# Designing an Antibody Against a CPCC Domain

A lone phenylalanine among tyrosines and acidic side chains marks this site on a cysteine-rich CPCC domain-containing protein from Bacillota. The binder is an antibody Fv. Every structure and outcome here is computed, and no binding has been measured.

Target sequence: MKYTCPCCGYKTLDEKPPGTYDICEICFWEDDGYQYEHPDEDGANYVSFREAQQNFKKFGAKGEKSLQYVRKPNKSDIKGPNWKPLE

Starting antibody: VH: QVQLQQSGPRLVRPSQTLSLTCAISGDSVSNTHSLWSWIRQSPSRGLEWLGRTQYYSKWHNDYAVSVKSRITVNPDTSRNQFTLQLNSVTPEDTALYYCARAYKEDGTPPGGFDYWGQGTLVTVSS VL: QSALTQPASVSGSPGQSITISCTGTSSDAKYINFVSWYQQHPDKAPKVLLYEVSKRASGVSSRFSGSKSGNTASLTISGLQAEDQADYHCSSLGSGFRYVFGGGTKLTVL

Folding the sequences together gives this model.
């Protein structure tokens, strides 16, 4: 059973976020519960939660330093039906 | 050059708490790029990661599912060390216990365990 | 949940190259990108050789190299020497950022 990544919205996580520290294979977001609750602050990820979402939309990863570790979503990847980006 | 020095008792009775200490020199337990772990080794299980503590804005702990109900890993910034407490031990907890550091750069996965303590053989027996 | 599988033993002669495999399940593609390798001599703590599949730790000989293909990472030791006789372990990051280790491989140098 896969859970929705808070950053990219794809069901990639093995445990239910937030706060699992699981890593999304699509965007490389590490599920830091502090950053989930404080979306404009740094934490386990170099970039904030809000910036990570913007970066994913722009170039497909939470941040540029993580580009070599990500993969593009494909036809078998499923978006969480209730996921919405931060405002 | 980072060094990890372990201490603690080598014999623990069943149902008691196993408690070990790892003193750090050459790094800080609160270094935001360092993940501080306990790992044990036995003939039947091989190497087994137990849990870690890490500081990034606040303290974060995570534990292996197999021991999560019985384990605590605590940092101590004043002594620059971290401890393992494993409650309600059984003979299956007999193992060689190591503390170890993994280093993590921003935006990358953590590295391997680049520094290890000397190891403490803990026997759980009546 | 995912196990890393290593052969129990391998052997080689001085000067030869040998390869040790570390295989995850097909659903573990992210594990293969995080594989580290450790050498452990008797009565010693493990020593990291490689991390992130192929990156050598500081001070590690270029005789040690790493690669991946599919869900399998490999450690290759070239120019085998008597002191390479040791146990070799792989590890990776699993679900929840938790480490998993392979079962270990005993290398005998004949």
């Amino acid at each position: 059973m896969k859970y929705t990544c808070p950053c990219c919205g794809y069901k990639t996580l093995d445990e239910k976020p937030p706060g699992t520290y699981d890593i999304c294979e699509i965007c490389f977001w590490e599920d830091d519960g502090y950053q989930y609750e404080h979306p404009d602050e740094d934490g386990a990820n170099y970039v904030s939660f809000r910036e990570a979402q913007q970066n994913f939309k722009k170039f497909g990863a939470k941040g540029e330093k993580s580009l070599q570790y990500v993969r593009k979503p494909n036809k078998s990847d499923i978006k969480g039906p209730n996921w919405k980006p931060l405002e | 050059q980072v060094q990890l020095q372990q201490s603690g008792p080598r014999l623990v009775r069943p149902s008691q708490t196993l408690s070990l200490t790892c003193a750090i020199s050459g790094d800080s337990v609160s270094n935001t790029h360092s993940l501080w772990s306990w790992i044990r080794q036995s003939p039947s299980r091989g190497l087994e990661w137990l849990g870690r503590t890490q500081y990034y804005s606040k303290w974060h702990n995570d534990y292996a599912v197999s021991v999560k109900s019985r384990i605590t890993v605590n940092p101590d910034t004043s002594r620059n060390q971290f401890t393992l407490q494993l409650n309600s031990v059984t003979p299956e907890d007999t193992a060689l216990y190591y503390c170890a550091r993994a280093y993590k750069e921003d935006g990358t996965p953590p590295g391997g365990f680049d520094y290890w303590g000397q190891g403490t053989l803990v026997t759980v027996s009546s | 949940q995912s196990a890393l599988t290593q052969p129990a033993s391998v052997s080689g002669s001085p000067g030869q190259s040998i390869t040790i495999s570390c295989t995850g399940t097909s659903s573990d593609a992210k594990y293969i990108n995080f594989v580290s390798w450790y050498q452990q001599h008797p009565d010693k703590a493990p020593k990291v050789l490689l991390y992130e599949v192929s990156k050598r730790a500081s001070g590690v000989s270029s005789r040690f190299s790493g690669s991946k293909s599919g869900n399998t990472a490999s450690l290759t030791i070239s120019g085998l020497q008597a002191e390479d006789q040791a146990d070799y372990h792989c590890s990776s990051l699993g679900s929840g950022f938790r480490y998993v280790f392979g079962g270990g491989t005993k290398l005998t140098v004949l």

Numbering is sequential along each chain. Each mutant is built on and compared with the current lead, initially the starting antibody.

## Light-chain Gly94Lys

What does lysine do at this CDR-L3 position?

The mutant scores above the starting antibody and becomes the current lead. Neither residue contacts the target consistently, so the benefit may be indirect. Elsewhere, heavy-chain Tyr56 gains a hydrogen bond to target Asp32, and light-chain Ser95 gains one to target Glu15.

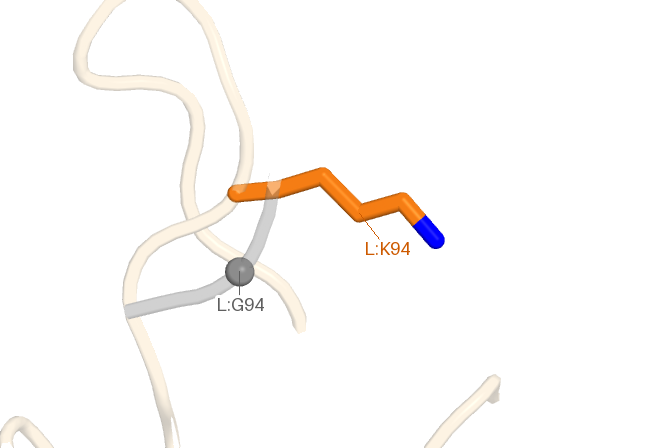
Light-chain Gly94Lys, old residue gray and new orange, with no target residue (blue in other close-ups) near enough to draw. Throughout, dashed lines are the polar contacts of just the one model drawn; the description keeps to bonds found in a majority of the models.

## Heavy-chain Lys104Leu

How does leucine compare with this CDR-H3 lysine?

It makes a far poorer predicted binder. Lysine forms a salt bridge with target Glu30 and a hydrogen bond to the backbone of target Ala44, whereas leucine finds no lasting contact. Those bonds apparently outweigh any repulsion from nearby target Lys62.

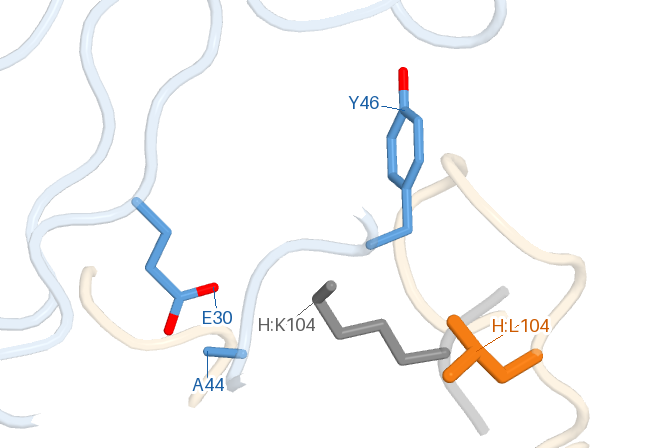
Heavy-chain Lys104Leu with target Glu30, Ala44 and Tyr46.

## Heavy-chain Pro110Leu

What happens when this CDR-H3 proline becomes leucine?

The result is a better predicted binder, and the mutation is kept. Neither side chain steadily touches the target. Heavy-chain Lys104 trades its bond to target Ala44 for contact with target Tyr46, but the contacts do not clearly explain the gain.

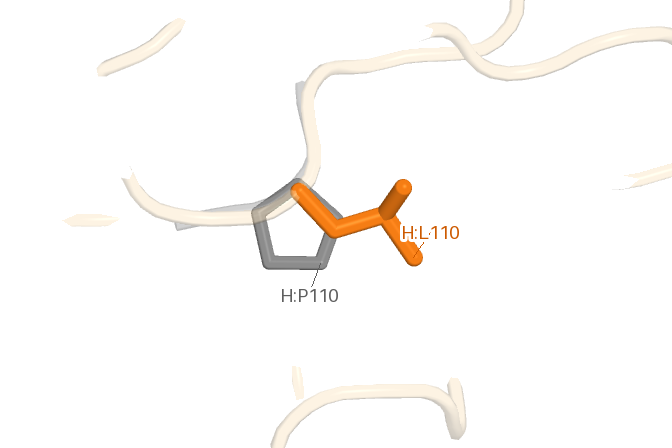
Heavy-chain Pro110Leu, with no target residue close enough to show.

## Heavy-chain Gly107Asp

How does aspartate fare in the middle of CDR-H3?

It scores far below the current lead. Glycine hydrogen-bonds through its backbone to target Ser66. Aspartate also bonds to that serine and lies against target Lys62 and Lys65, but the backbone bond is gone, and light-chain Tyr31 loses target Ile23. A side chain here may disturb the fit despite the complementary charges.

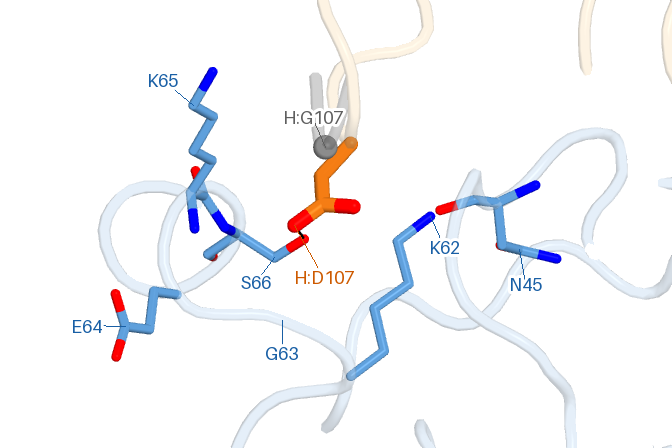
Heavy-chain Gly107Asp with target residues including Lys62, Lys65 and Ser66.

## Light-chain Gly96Glu

What follows from putting glutamate into CDR-L3?

Predicted binding is much poorer. The backbone-to-backbone hydrogen bond between glycine and target Tyr21 disappears, and glutamate supplies no steady contact in return. The loop may need glycine's small size or flexibility to make that bond.

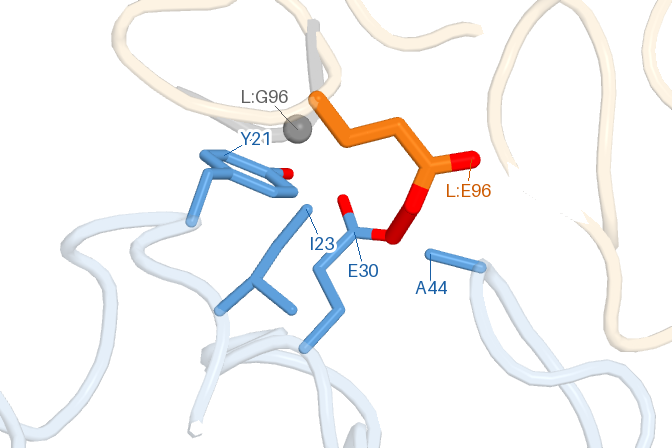
Light-chain Gly96Glu with target Tyr21, Ile23, Glu30 and Ala44.

## Heavy-chain Thr108Ile

Does a larger, nonpolar residue help or hurt here in CDR-H3?

The mutant scores well below the current lead. Threonine rests against target Tyr69, and isoleucine reaches target Phe28 too. However, heavy-chain Tyr56 loses hydrogen bonds to target Tyr21 and Asp32, suggesting that the extra packing costs fit elsewhere.

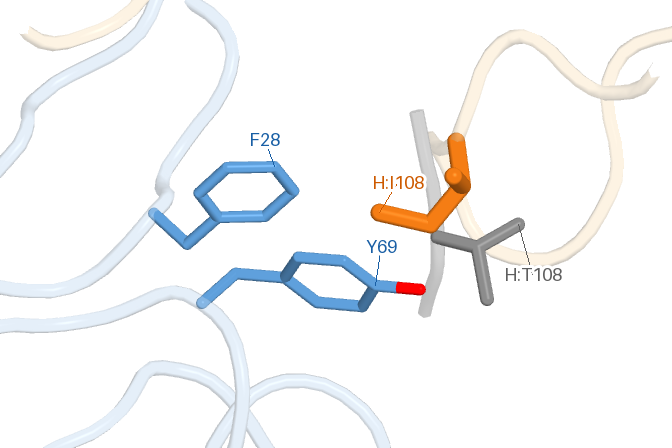
Heavy-chain Thr108Ile with target Phe28 and Tyr69.

## Heavy-chain Pro109Gly

What is the effect of removing this CDR-H3 ring?

It yields a poorer predicted binder. Proline sits against target Phe28 and Tyr69, while glycine only grazes the phenylalanine. Lost nonpolar contact with these aromatic rings is the likely cause.

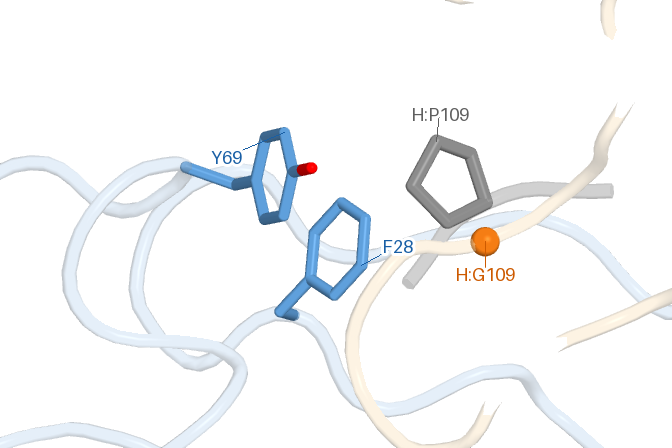
Heavy-chain Pro109Gly with target Phe28 and Tyr69.

## Light-chain Glu52Gln

How does an amide compare with an acid in CDR-L2?

Glutamine scores far below glutamate. Both hydrogen-bond to target Tyr69, but only glutamate also packs against it. A charged carboxylate generally accepts a stronger hydrogen bond from a tyrosine hydroxyl, which may help explain so large a difference.

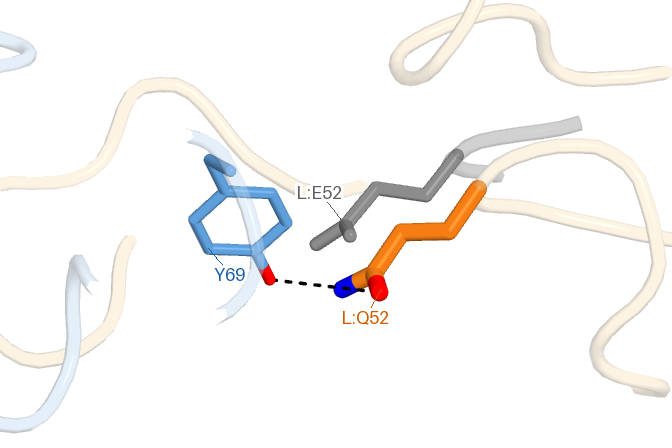
Light-chain Glu52Gln with target Tyr69.

## Heavy-chain Glu105Met

What if this CDR-H3 acid becomes methionine?

The mutant scores about level with the current lead and is not kept. Both residues merely brush target Tyr46, so this side chain seems to contribute little to the interface.

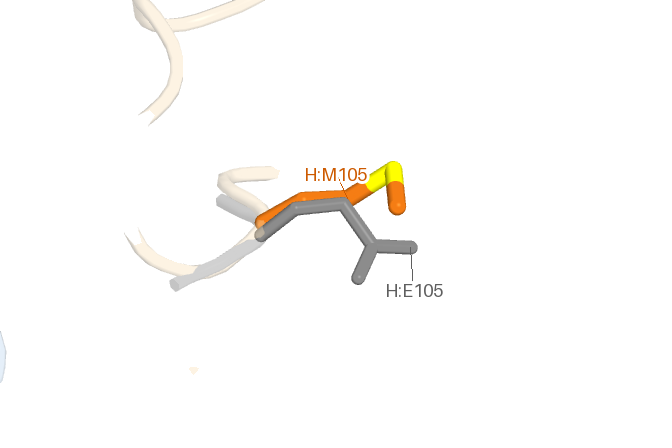
Heavy-chain Glu105Met, with no target residue close enough to show.

## Heavy-chain Thr108Val

How does valine perform in place of the similarly shaped CDR-H3 threonine?

This mutant is a much poorer predicted binder. Contact with target Tyr69 persists, and light-chain Phe97 shifts from target Ala44 to Glu30, which hardly explains the drop. Valine and isoleucine both lack threonine's hydroxyl, so that group may matter, perhaps by supporting the loop's shape.

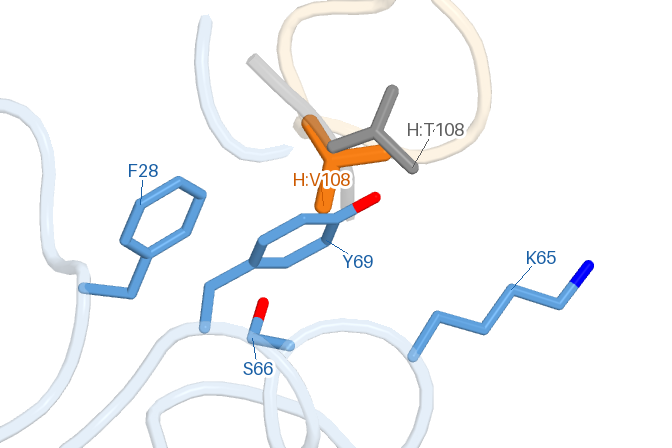
Heavy-chain Thr108Val with target Phe28, Lys65, Ser66 and Tyr69.

## Light-chain Phe97Thr

What comes of exchanging a CDR-L3 aromatic for a small polar residue?

The mutant scores above the current lead and replaces it. Phenylalanine touches target Tyr21 and Ala44, and threonine keeps only the tyrosine. Meanwhile, heavy-chain Gln54, Ser57 and Lys104 gain hydrogen bonds to target Tyr46, Glu41 and the Ala44 backbone, respectively. Less bulk may let the heavy chain settle against the target.

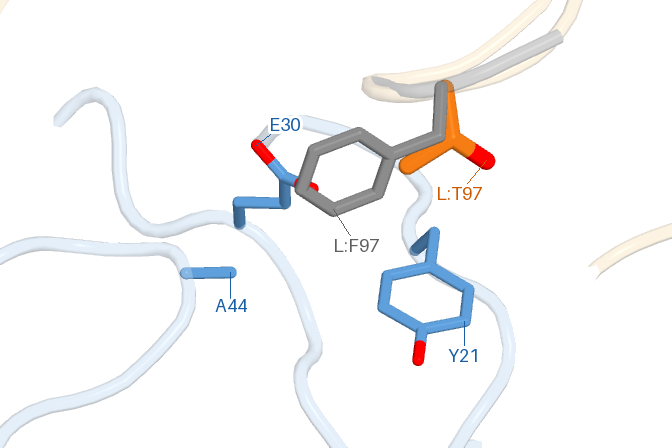
Light-chain Phe97Thr with target Tyr21, Glu30 and Ala44.

## Light-chain Gly96Tyr

How does tyrosine fare beside the new CDR-L3 threonine?

It scores far below the current lead. The ring lies against target Tyr21 and Ile23, but glycine's backbone bond to that tyrosine is lost, as are the new bonds from heavy-chain Gln54 and Ser57. Aromatic packing appears to be a poor substitute.

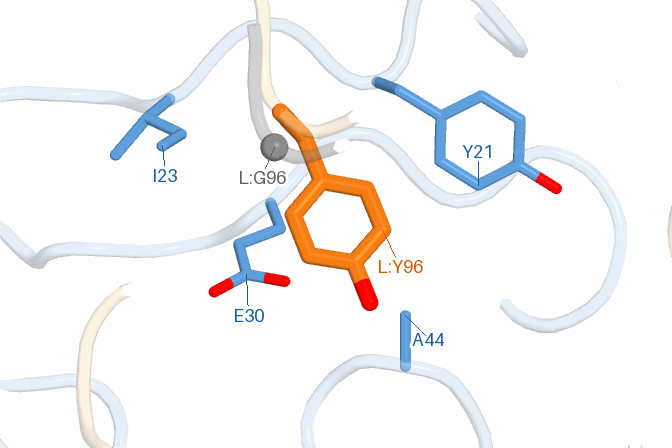
Light-chain Gly96Tyr with target Tyr21, Ile23, Glu30 and Ala44.

## Light-chain Gly96Arg

What does a positive charge do at the same position?

Arginine gives a far poorer predicted binder. It forms a salt bridge with target Glu30 and touches target Tyr21, yet the backbone bond again disappears. Acidic, aromatic and basic replacements share this loss, which points to a need for glycine itself.

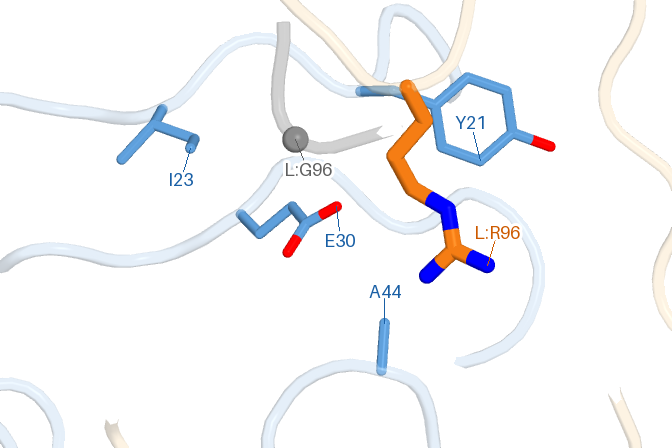
Light-chain Gly96Arg with target Tyr21, Ile23, Glu30 and Ala44.

## Heavy-chain Pro109Leu

How does a branched side chain compare with this CDR-H3 ring?

Predicted binding is essentially unchanged, and proline stays. Leucine keeps contact with target Phe28 and exchanges target Tyr69 for Ile23, while heavy-chain Thr108 gains a hydrogen bond to target Tyr69. Given the glycine result, nonpolar bulk seems more important than the ring.

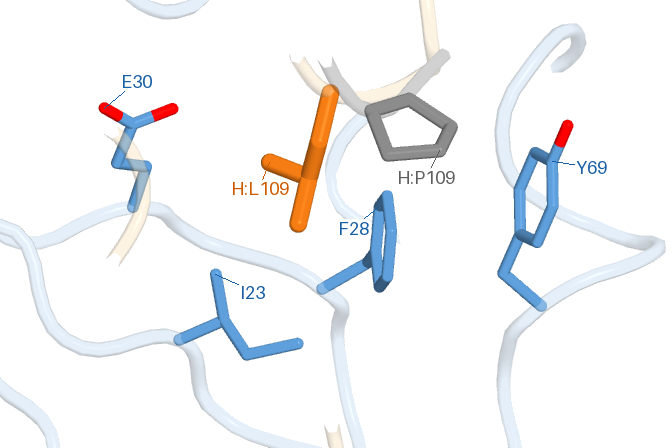
Heavy-chain Pro109Leu with target Ile23, Phe28, Glu30 and Tyr69.

## Heavy-chain Gly107Leu

What happens when leucine replaces this CDR-H3 glycine?

The mutant scores below the current lead. Leucine keeps the backbone bond to target Ser66 and adds contact with target Val47, Lys62, Gly63 and Lys65. However, heavy-chain Asp106 loses its salt bridge to target Lys65, and heavy-chain Ser57 its bond to target Glu41. As with aspartate, added bulk probably displaces other interactions.

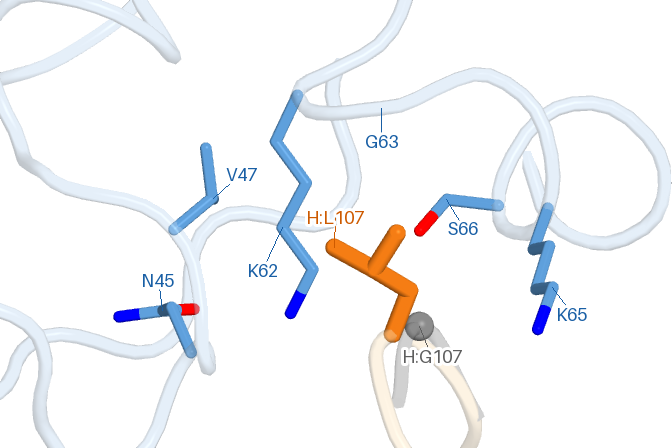
Heavy-chain Gly107Leu with target residues including Val47, Lys62, Lys65 and Ser66.

## Light-chain Gly94Lys and Phe97Thr with heavy-chain Pro110Leu

The best design carries these three mutations and scores far above the starting antibody, with a confidently predicted interface.

Final antibody: VH: QVQLQQSGPRLVRPSQTLSLTCAISGDSVSNTHSLWSWIRQSPSRGLEWLGRTQYYSKWHNDYAVSVKSRITVNPDTSRNQFTLQLNSVTPEDTALYYCARAYKEDGTPLGGFDYWGQGTLVTVSS VL: QSALTQPASVSGSPGQSITISCTGTSSDAKYINFVSWYQQHPDKAPKVLLYEVSKRASGVSSRFSGSKSGNTASLTISGLQAEDQADYHCSSLKSGTRYVFGGGTKLTVL

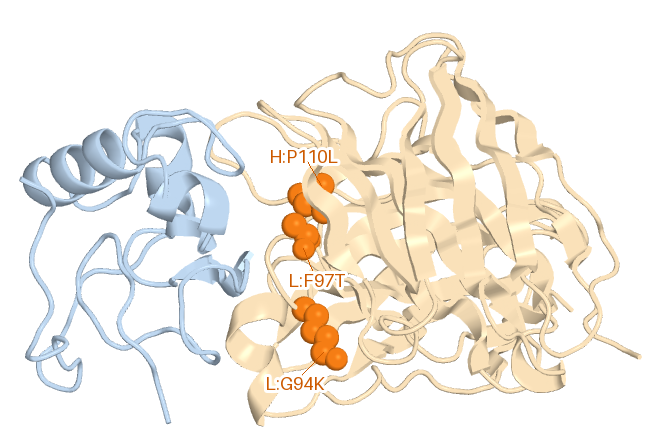
The final complex, target pale blue and antibody pale orange, with mutated side chains as orange spheres.

## What this target wants

The predictions favor well-placed charges: lysine at heavy-chain 104 for target Glu30, and glutamate at light-chain 52 for target Tyr69. The aromatic patch of target Phe28 and Tyr69 suits proline or leucine at heavy-chain 109, with threonine at heavy-chain 108. Heavy-chain Tyr56 and Asp106 and light-chain Lys30 and Tyr31 also line the modelled interface, though none is tested by mutation.

Glycine is favored at light-chain 96 and heavy-chain 107, where the backbone bonds to target Tyr21 and Ser66, respectively. Threonine is preferred over phenylalanine at light-chain 97, while light-chain Lys94 and heavy-chain Leu110 seem to help indirectly. The predictions argue against adding side chains to those two glycines, neutralizing heavy-chain Lys104 or light-chain Glu52, and making heavy-chain 108 nonpolar, even when the replacement adds contacts.